Nanobody mutations against an HEPN domain-containing protein

One tryptophan gives this site its character: it sits in a loop beside a glutamate, next to helices that carry many more acidic side chains. The target is an HEPN domain-containing protein from an unclassified member of the Acidobacteriota, and the sequence shown may be one domain of it. The binder is a nanobody. The structures and the binding outcomes here are all computed, not measured, and any of them may be mistaken.

Target: MAKTKKQRVAEARDHLSRAQQQCDQAATDAWEPAEPADCVTKCFYAFENAVVAAAVGVGIAWTKNHVEKARLAKRLFDENKVRTDVSSNLTWLNPVRKDISYGEPGEELANVDLEDLVSDLEAFINEVEELLVSIEEG
Starting nanobody: QVQLVESGGALVQPGGSLRLSCAASGFTHPITRMRWYRQAPGKEREWVAGMFVYTGVKSYEDSVKGRFTISRDDARNTVYLQMNSLKPEDTAVYYCNVYSGSSYWGQGTQVTVSS

Modelled complex:
Amino acid sequence: MAKTKKQRVAEARDHLSRAQQQCDQAATDAWEPAEPADCVTKCFYAFENAVVAAAVGVGIAWTKNHVEKARLAKRLFDENKVRTDVSSNLTWLNPVRKDISYGEPGEELANVDLEDLVSDLEAFINEVEELLVSIEEG
Amino acid sequence: QVQLVESGGALVQPGGSLRLSCAASGFTHPITRMRWYRQAPGKEREWVAGMFVYTGVKSYEDSVKGRFTISRDDARNTVYLQMNSLKPEDTAVYYCNVYSGSSYWGQGTQVTVSS
């Protein structure tokens, strides 16, 4: 059953709101005193939620699988639905996030530039917001 | 062409105030983070203040907290550093740094705090 444009945008905005909330928290975690594990984890889920928001907005199906969400990010970029390819962010963050969740953060966490990660996330969330506005008005 | 131009550096007495500006132009991608750094003679460049553009979250190096304020003017694509209660140890070249998919630096502006 096909959803209307209004239904897609409303659902997309729910996902984007979760992404924004996670981004706001990650931004706090990125500054001194930094909380790297919390920051990375929030950025990972925020990127995923923003990707899902974009997909829902343009009417592309999504799944809960983390690897499939990274593929979805690549598809959205390749099909010119978004201007930024965040699939690489999701791909390298996923194992870091997973190690954190098992209480085993690896050496790679110490090398993450948290401020750059948050900045990239903020840019993508804003891009998806612009996309949803465009869909709603067109 | 991307350009970052700092201004506002001057000679000022201890306890005085200055407002530094960093005007950004030519960016094709949004600026999402702004920072100020400083470098005193013979020292390494050190971070002073930072701000995430969309969340508005700010942070400061401990020695400047309560004295310095980072801010921005969206209409002019300009970031500011308001510096109050200046001390001789604040003497340095101050650099603007912005993030827009990659990092960009300005040329610096000299602040000298001396009686």

Residues are counted sequentially along each chain, not by an antibody numbering scheme. The tryptophan is W31 and its neighbor is E32; the helices contribute D24, E115, D116, D120 and E122, with small residues such as A27, A30 and S119 between them. In the starting model, F52 of the nanobody's CDR2 lies over A27, A30, W31, E115, V118 and E122. R33 and R35 in CDR1 pair with D116 and E115, Y99 in CDR3 reaches D120, and Y54 and T55 in CDR2 hydrogen-bond to N126 and E122. Each variant below is compared with the reference, meaning the best design so far, which at first is this starting nanobody.

The first variant is F52->N, in CDR2. Predicted binding is weaker, and the reference stays as it is. F52 covers a largely nonpolar patch centered on A27, A30, W31 and V118. The variant gives no reliable modelled complex, so the contacts of N52 are unknown. A likely reason is that asparagine is smaller and polar, and cannot replace the greasy surface of phenylalanine.

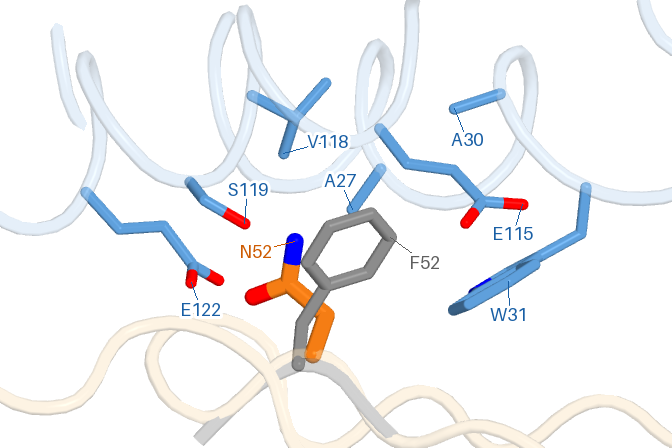
Close-up of F52->N laid onto the earlier design's pose, with the old side chain gray, the new one orange and target residues A27, A30, W31, E115, V118, S119 and E122 blue. These views use one predicted model apiece and draw its polar contacts as dashes; a bond that most other predictions lack is treated as absent in the text.

R33->L, in CDR1, comes next. Predicted binding is far stronger, and L33 enters the reference. R33 touches W31 and E115, hydrogen-bonds to the backbone of E115 and forms a salt bridge with D116. L33 gives up the polar bonds but still rests against W31 and E115. Elsewhere, T32 gains a hydrogen bond to S119 and K65 a salt bridge with E32. Leucine's nonpolar side chain probably suits the tryptophan better than a charged one does.

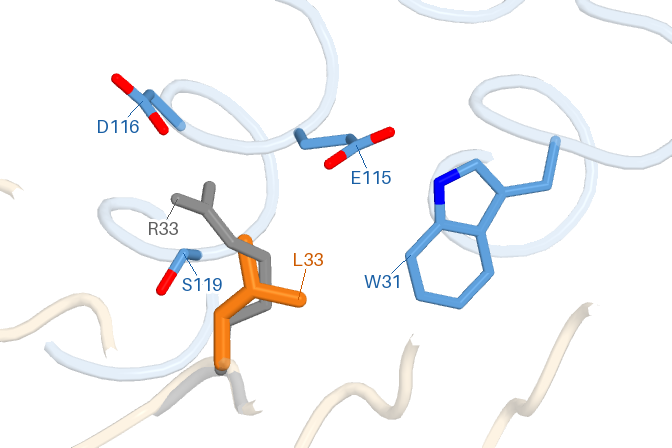
Close-up of R33->L with target residues W31, E115, D116 and S119.

Two mutations arrive together in the following variant, L33->V and F52->H. Predicted binding is much weaker, so L33 and F52 are kept. Before the change, L33 lies against W31 and E115 while F52 spans the patch from A27 to E122. No dependable complex is modelled afterwards. Both mutations trim nonpolar surface, and histidine is also more polar than phenylalanine, which may be the problem; the pair does not show how much each one costs.

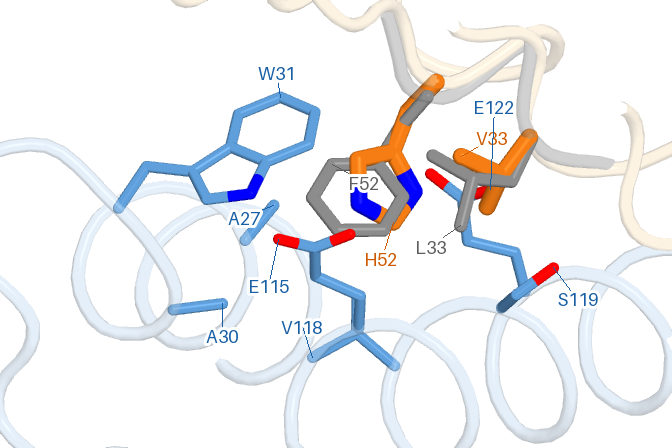
Close-up of L33->V and F52->H laid onto the earlier design's pose, with target residues A27, A30, W31, E115, V118, S119 and E122.

In CDR3, the variant Y99->R is predicted to be helpful, and R99 joins the reference. Y99 lies against D116, S119 and D120 and hydrogen-bonds to D120. R99 keeps its contact with D116 and forms salt bridges with both D116 and D120. The inference is simple: a positive charge suits a spot flanked by two aspartates.

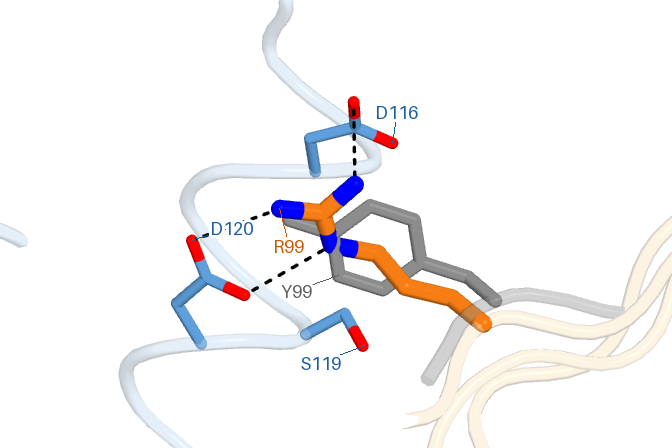
Close-up of Y99->R with target residues D116, S119 and D120.

The next variant pairs R35->G in CDR1 with G50->D in CDR2. Together they are predicted to be very harmful, and the reference is unchanged. R35 holds salt bridges to E115 and D116, whereas G50 only grazes W31. With no trustworthy pose for the variant, the new contacts cannot be described. One mutation removes a positive charge and the other adds a negative one near an acidic surface, so charge is a plausible cause, but the two effects cannot be separated.

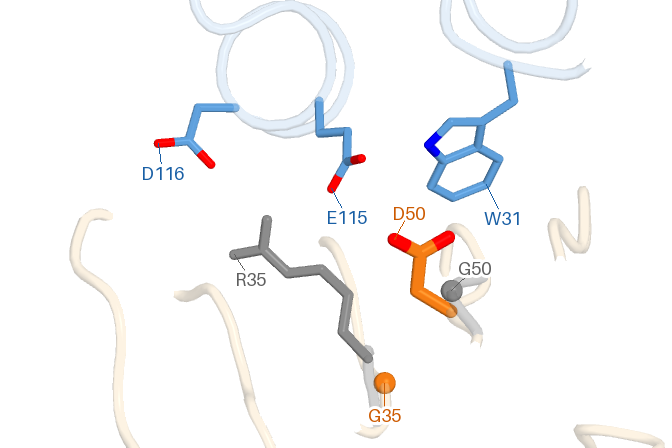
Close-up of R35->G and G50->D laid onto the earlier design's pose, with target residues W31, E115 and D116.

S59->R, also in CDR2, weakens predicted binding, and S59 stays. The serine rests on W31. The arginine still does, and it adds contact and a salt bridge with E32. On paper that is a gain, so the contacts don't explain the loss.

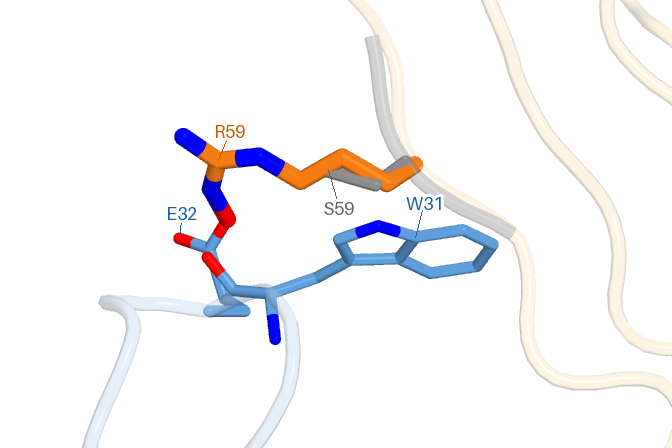
Close-up of S59->R with target residues W31 and E32.

With F52->P, predicted binding drops sharply and the reference keeps its phenylalanine. F52 now touches S119 as well as A27, A30, W31, E115, V118 and E122. The variant has no reliable modelled pose. Proline is nonpolar but much smaller and has no aromatic ring, so it probably leaves much of this patch uncovered.

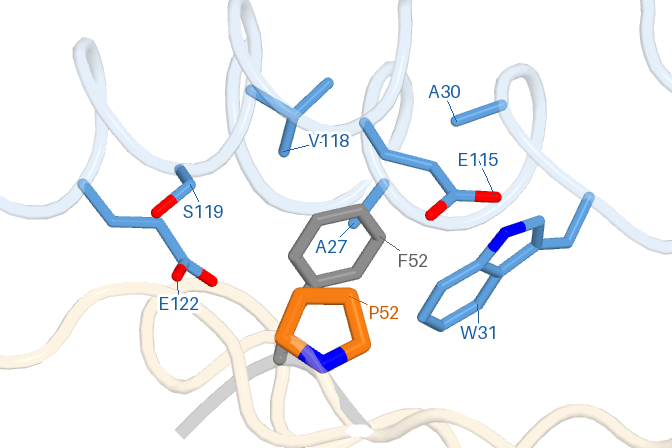
Close-up of F52->P laid onto the earlier design's pose, with target residues A27, A30, W31, E115, V118, S119 and E122.

Y54->R, further along CDR2, is predicted to be helpful and is carried forward. Y54 touches E122 and N126 and hydrogen-bonds to N126. R54 keeps that bond, adds one to Q20, reaches I125, and makes a hydrogen bond to E122 through its own backbone. Around it, T32 gains a hydrogen bond to the backbone of S119 and R35 settles against W31, while T55 and V57 each lose a contact. A long, positively charged side chain plausibly fits this polar, acidic edge.

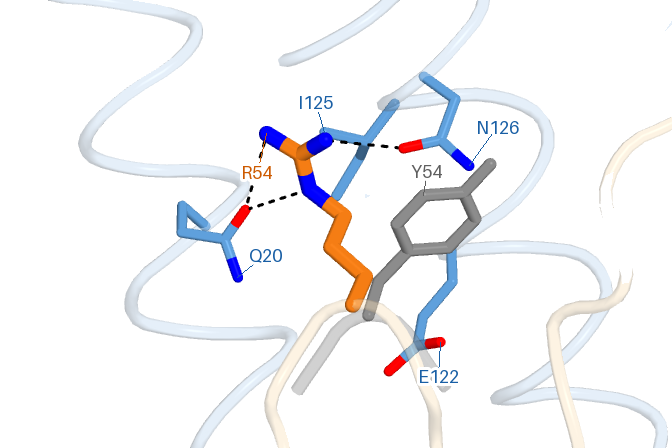
Close-up of Y54->R with target residues Q20, E122, I125 and N126.

The neighboring position is tested by T55->I. Predicted binding is weaker, and T55 remains. Threonine lies against C23, D24 and A27 and bonds to E122 twice, once through its backbone and once through its side chain. Isoleucine keeps the backbone bond and touches D24, A27 and E122, but it has no hydroxyl to make the other bond, which is the likeliest cost. Contacts made by T32, R35 and F52 also thin out.

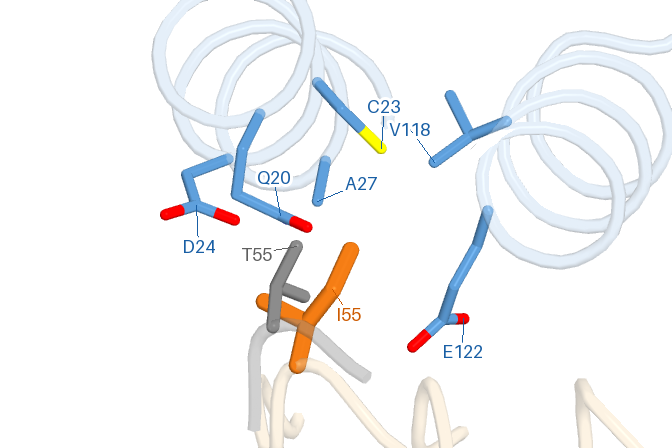
Close-up of T55->I with target residues Q20, C23, D24, A27, V118 and E122.

Another pair follows, L33->A with K58->T. Predicted binding is far weaker, and neither mutation is kept. L33 lies against W31, E115 and S119; K58 makes only marginal contact with W31. The variant yields no confident complex. Alanine's small side chain may leave W31 poorly covered, though the loss of the lysine's charge could contribute too.

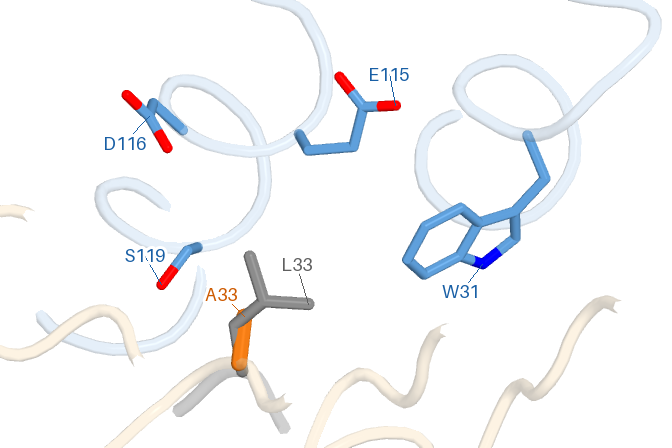
Close-up of L33->A with target residues W31, E115, D116 and S119.

H29->Y, in CDR1, is predicted to be harmless: binding is about the same, and the reference is not changed. H29 makes no lasting contact with the target. Y29 hydrogen-bonds to T84 and E127 and touches A123, while K65 regains a salt bridge with E32. Why these additions bring no predicted gain is not clear from the contacts.

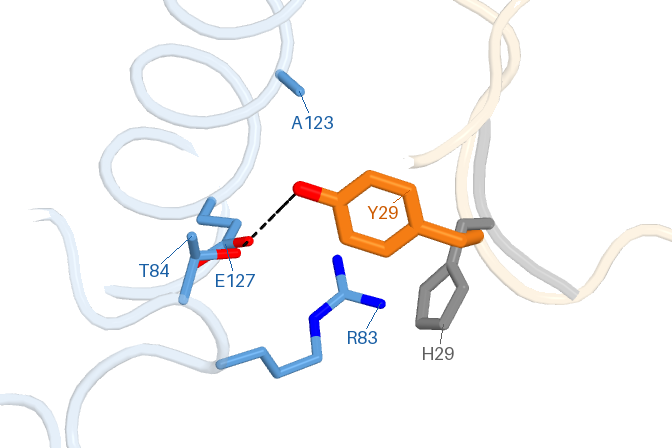
Close-up of H29->Y with target residues R83, T84, A123 and E127.

T55->S in CDR2 and S103->N in CDR3 are made together. Predicted binding is stronger, and both enter the reference. S55 keeps the two hydrogen bonds to E122 but loses the threonine's contacts with C23, D24 and A27. S103 barely meets D116, whereas N103 hydrogen-bonds to it. That new bond may account for the gain, but no variant tests either mutation alone.

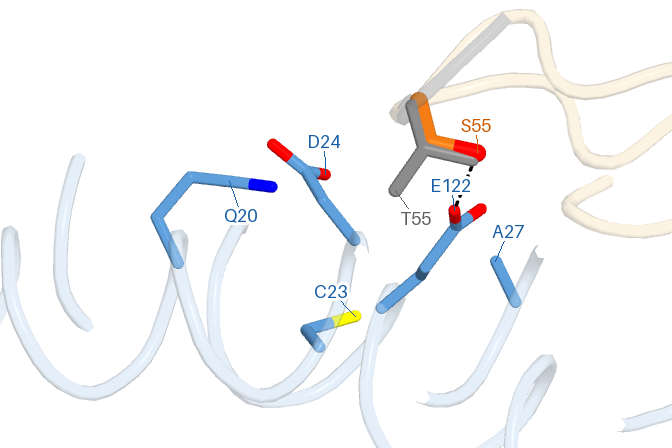
Close-up of T55->S with target residues Q20, C23, D24, A27 and E122.

At position 99, R99->L is predicted to be very harmful, so the arginine stays. R99 touches D116 and S119 and forms salt bridges with D116 and D120. L99 keeps the touching contacts and loses both salt bridges, which probably matters most beside two aspartates. T32 also loses its bond to the backbone of S119, and R35 loses its contact with W31 and its salt bridge with D116.

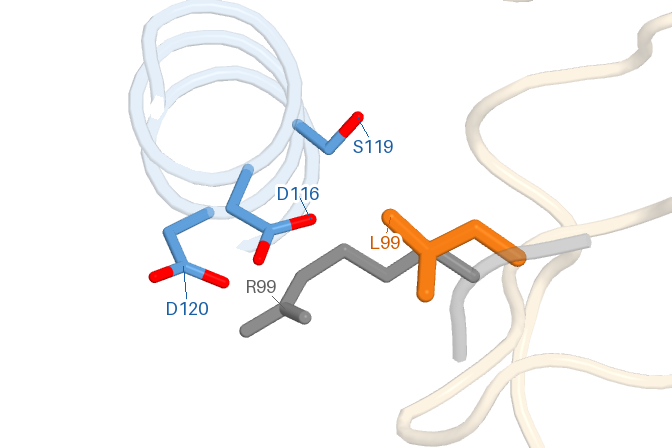
Close-up of R99->L with target residues D116, S119 and D120.

S59->T adds a single methyl group, and predicted binding is much weaker. The reference keeps S59. Both side chains rest on W31, and R54 even gains a salt bridge with E129. Nothing in the contacts accounts for so large a drop.

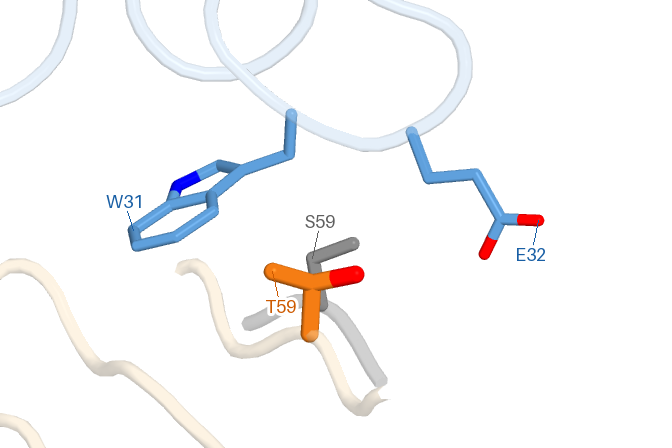
Close-up of S59->T with target residues W31 and E32.

F52->V is predicted to be far worse for binding, and F52 is retained. The phenylalanine still spans A27, A30, W31, E115, V118, S119 and E122, while the valine variant has no reliable pose. Valine is nonpolar, so greasiness alone seems not to be enough; the size and aromatic ring of phenylalanine probably count as well.

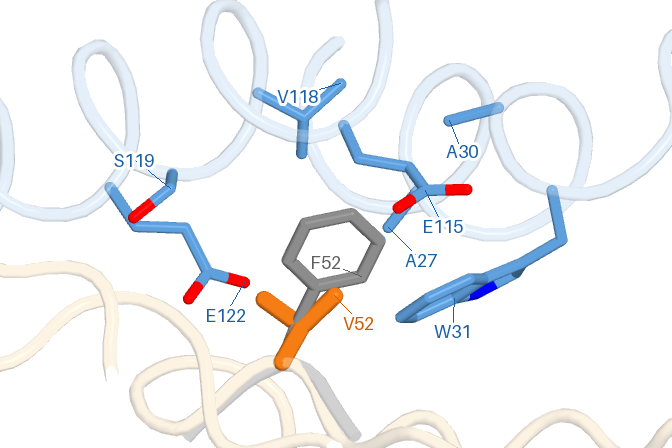
Close-up of F52->V laid onto the earlier design's pose, with target residues A27, A30, W31, E115, V118, S119 and E122.

The best design overall carries R33->L, Y54->R, T55->S, Y99->R and S103->N, and its predicted binding is far stronger than that of the starting nanobody.

Final nanobody: QVQLVESGGALVQPGGSLRLSCAASGFTHPITLMRWYRQAPGKEREWVAGMFVRSGVKSYEDSVKGRFTISRDDARNTVYLQMNSLKPEDTAVYYCNVRSGSNYWGQGTQVTVSS

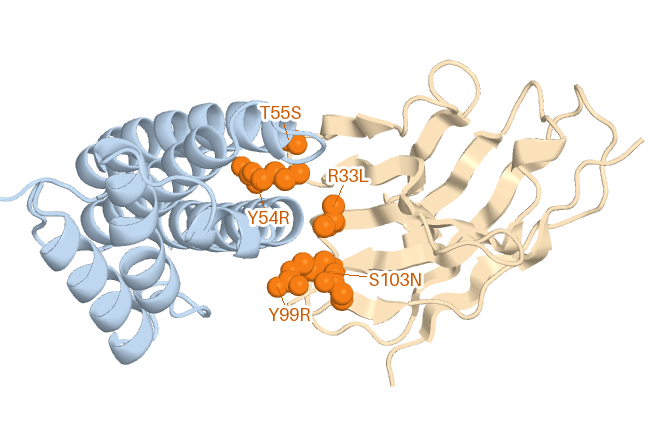
The whole final complex, with the target pale blue, the binder pale orange and the side chains that differ from the start shown as orange spheres.

What the predictions favor against this target is a nonpolar center with positive and hydrogen-bonding groups around it. The center is W31 with A27, A30 and V118, and F52 covers it; asparagine, proline and valine all do worse there, as does histidine in a paired variant, so a large aromatic, nonpolar side chain looks best. Position 33, against W31 and E115, favors leucine over arginine. Valine and alanine fail there too, but only alongside other mutations.

Around that center, the acidic side chains call for positive charge. R99 suits D116 and D120 better than tyrosine or leucine does, and R54 suits the edge formed by Q20, E122 and N126. R35 pairs with E115 and D116 and looks worth keeping, though it was only changed together with G50. Position 55 favors a small hydroxyl side chain that can bond to E122, and N103 may help through D116, with the doubt that it came with S55.

Some things are best avoided: shrinking F52, putting a purely nonpolar side chain at 55 or 99, and enlarging S59, where both arginine and threonine are predicted to hurt for reasons the contacts do not reveal. Added negative charge is a sensible thing to avoid as well, though it was tried only in a pair. The binder's D62 already lies near E32, a like-charge pairing that none of these variants tests.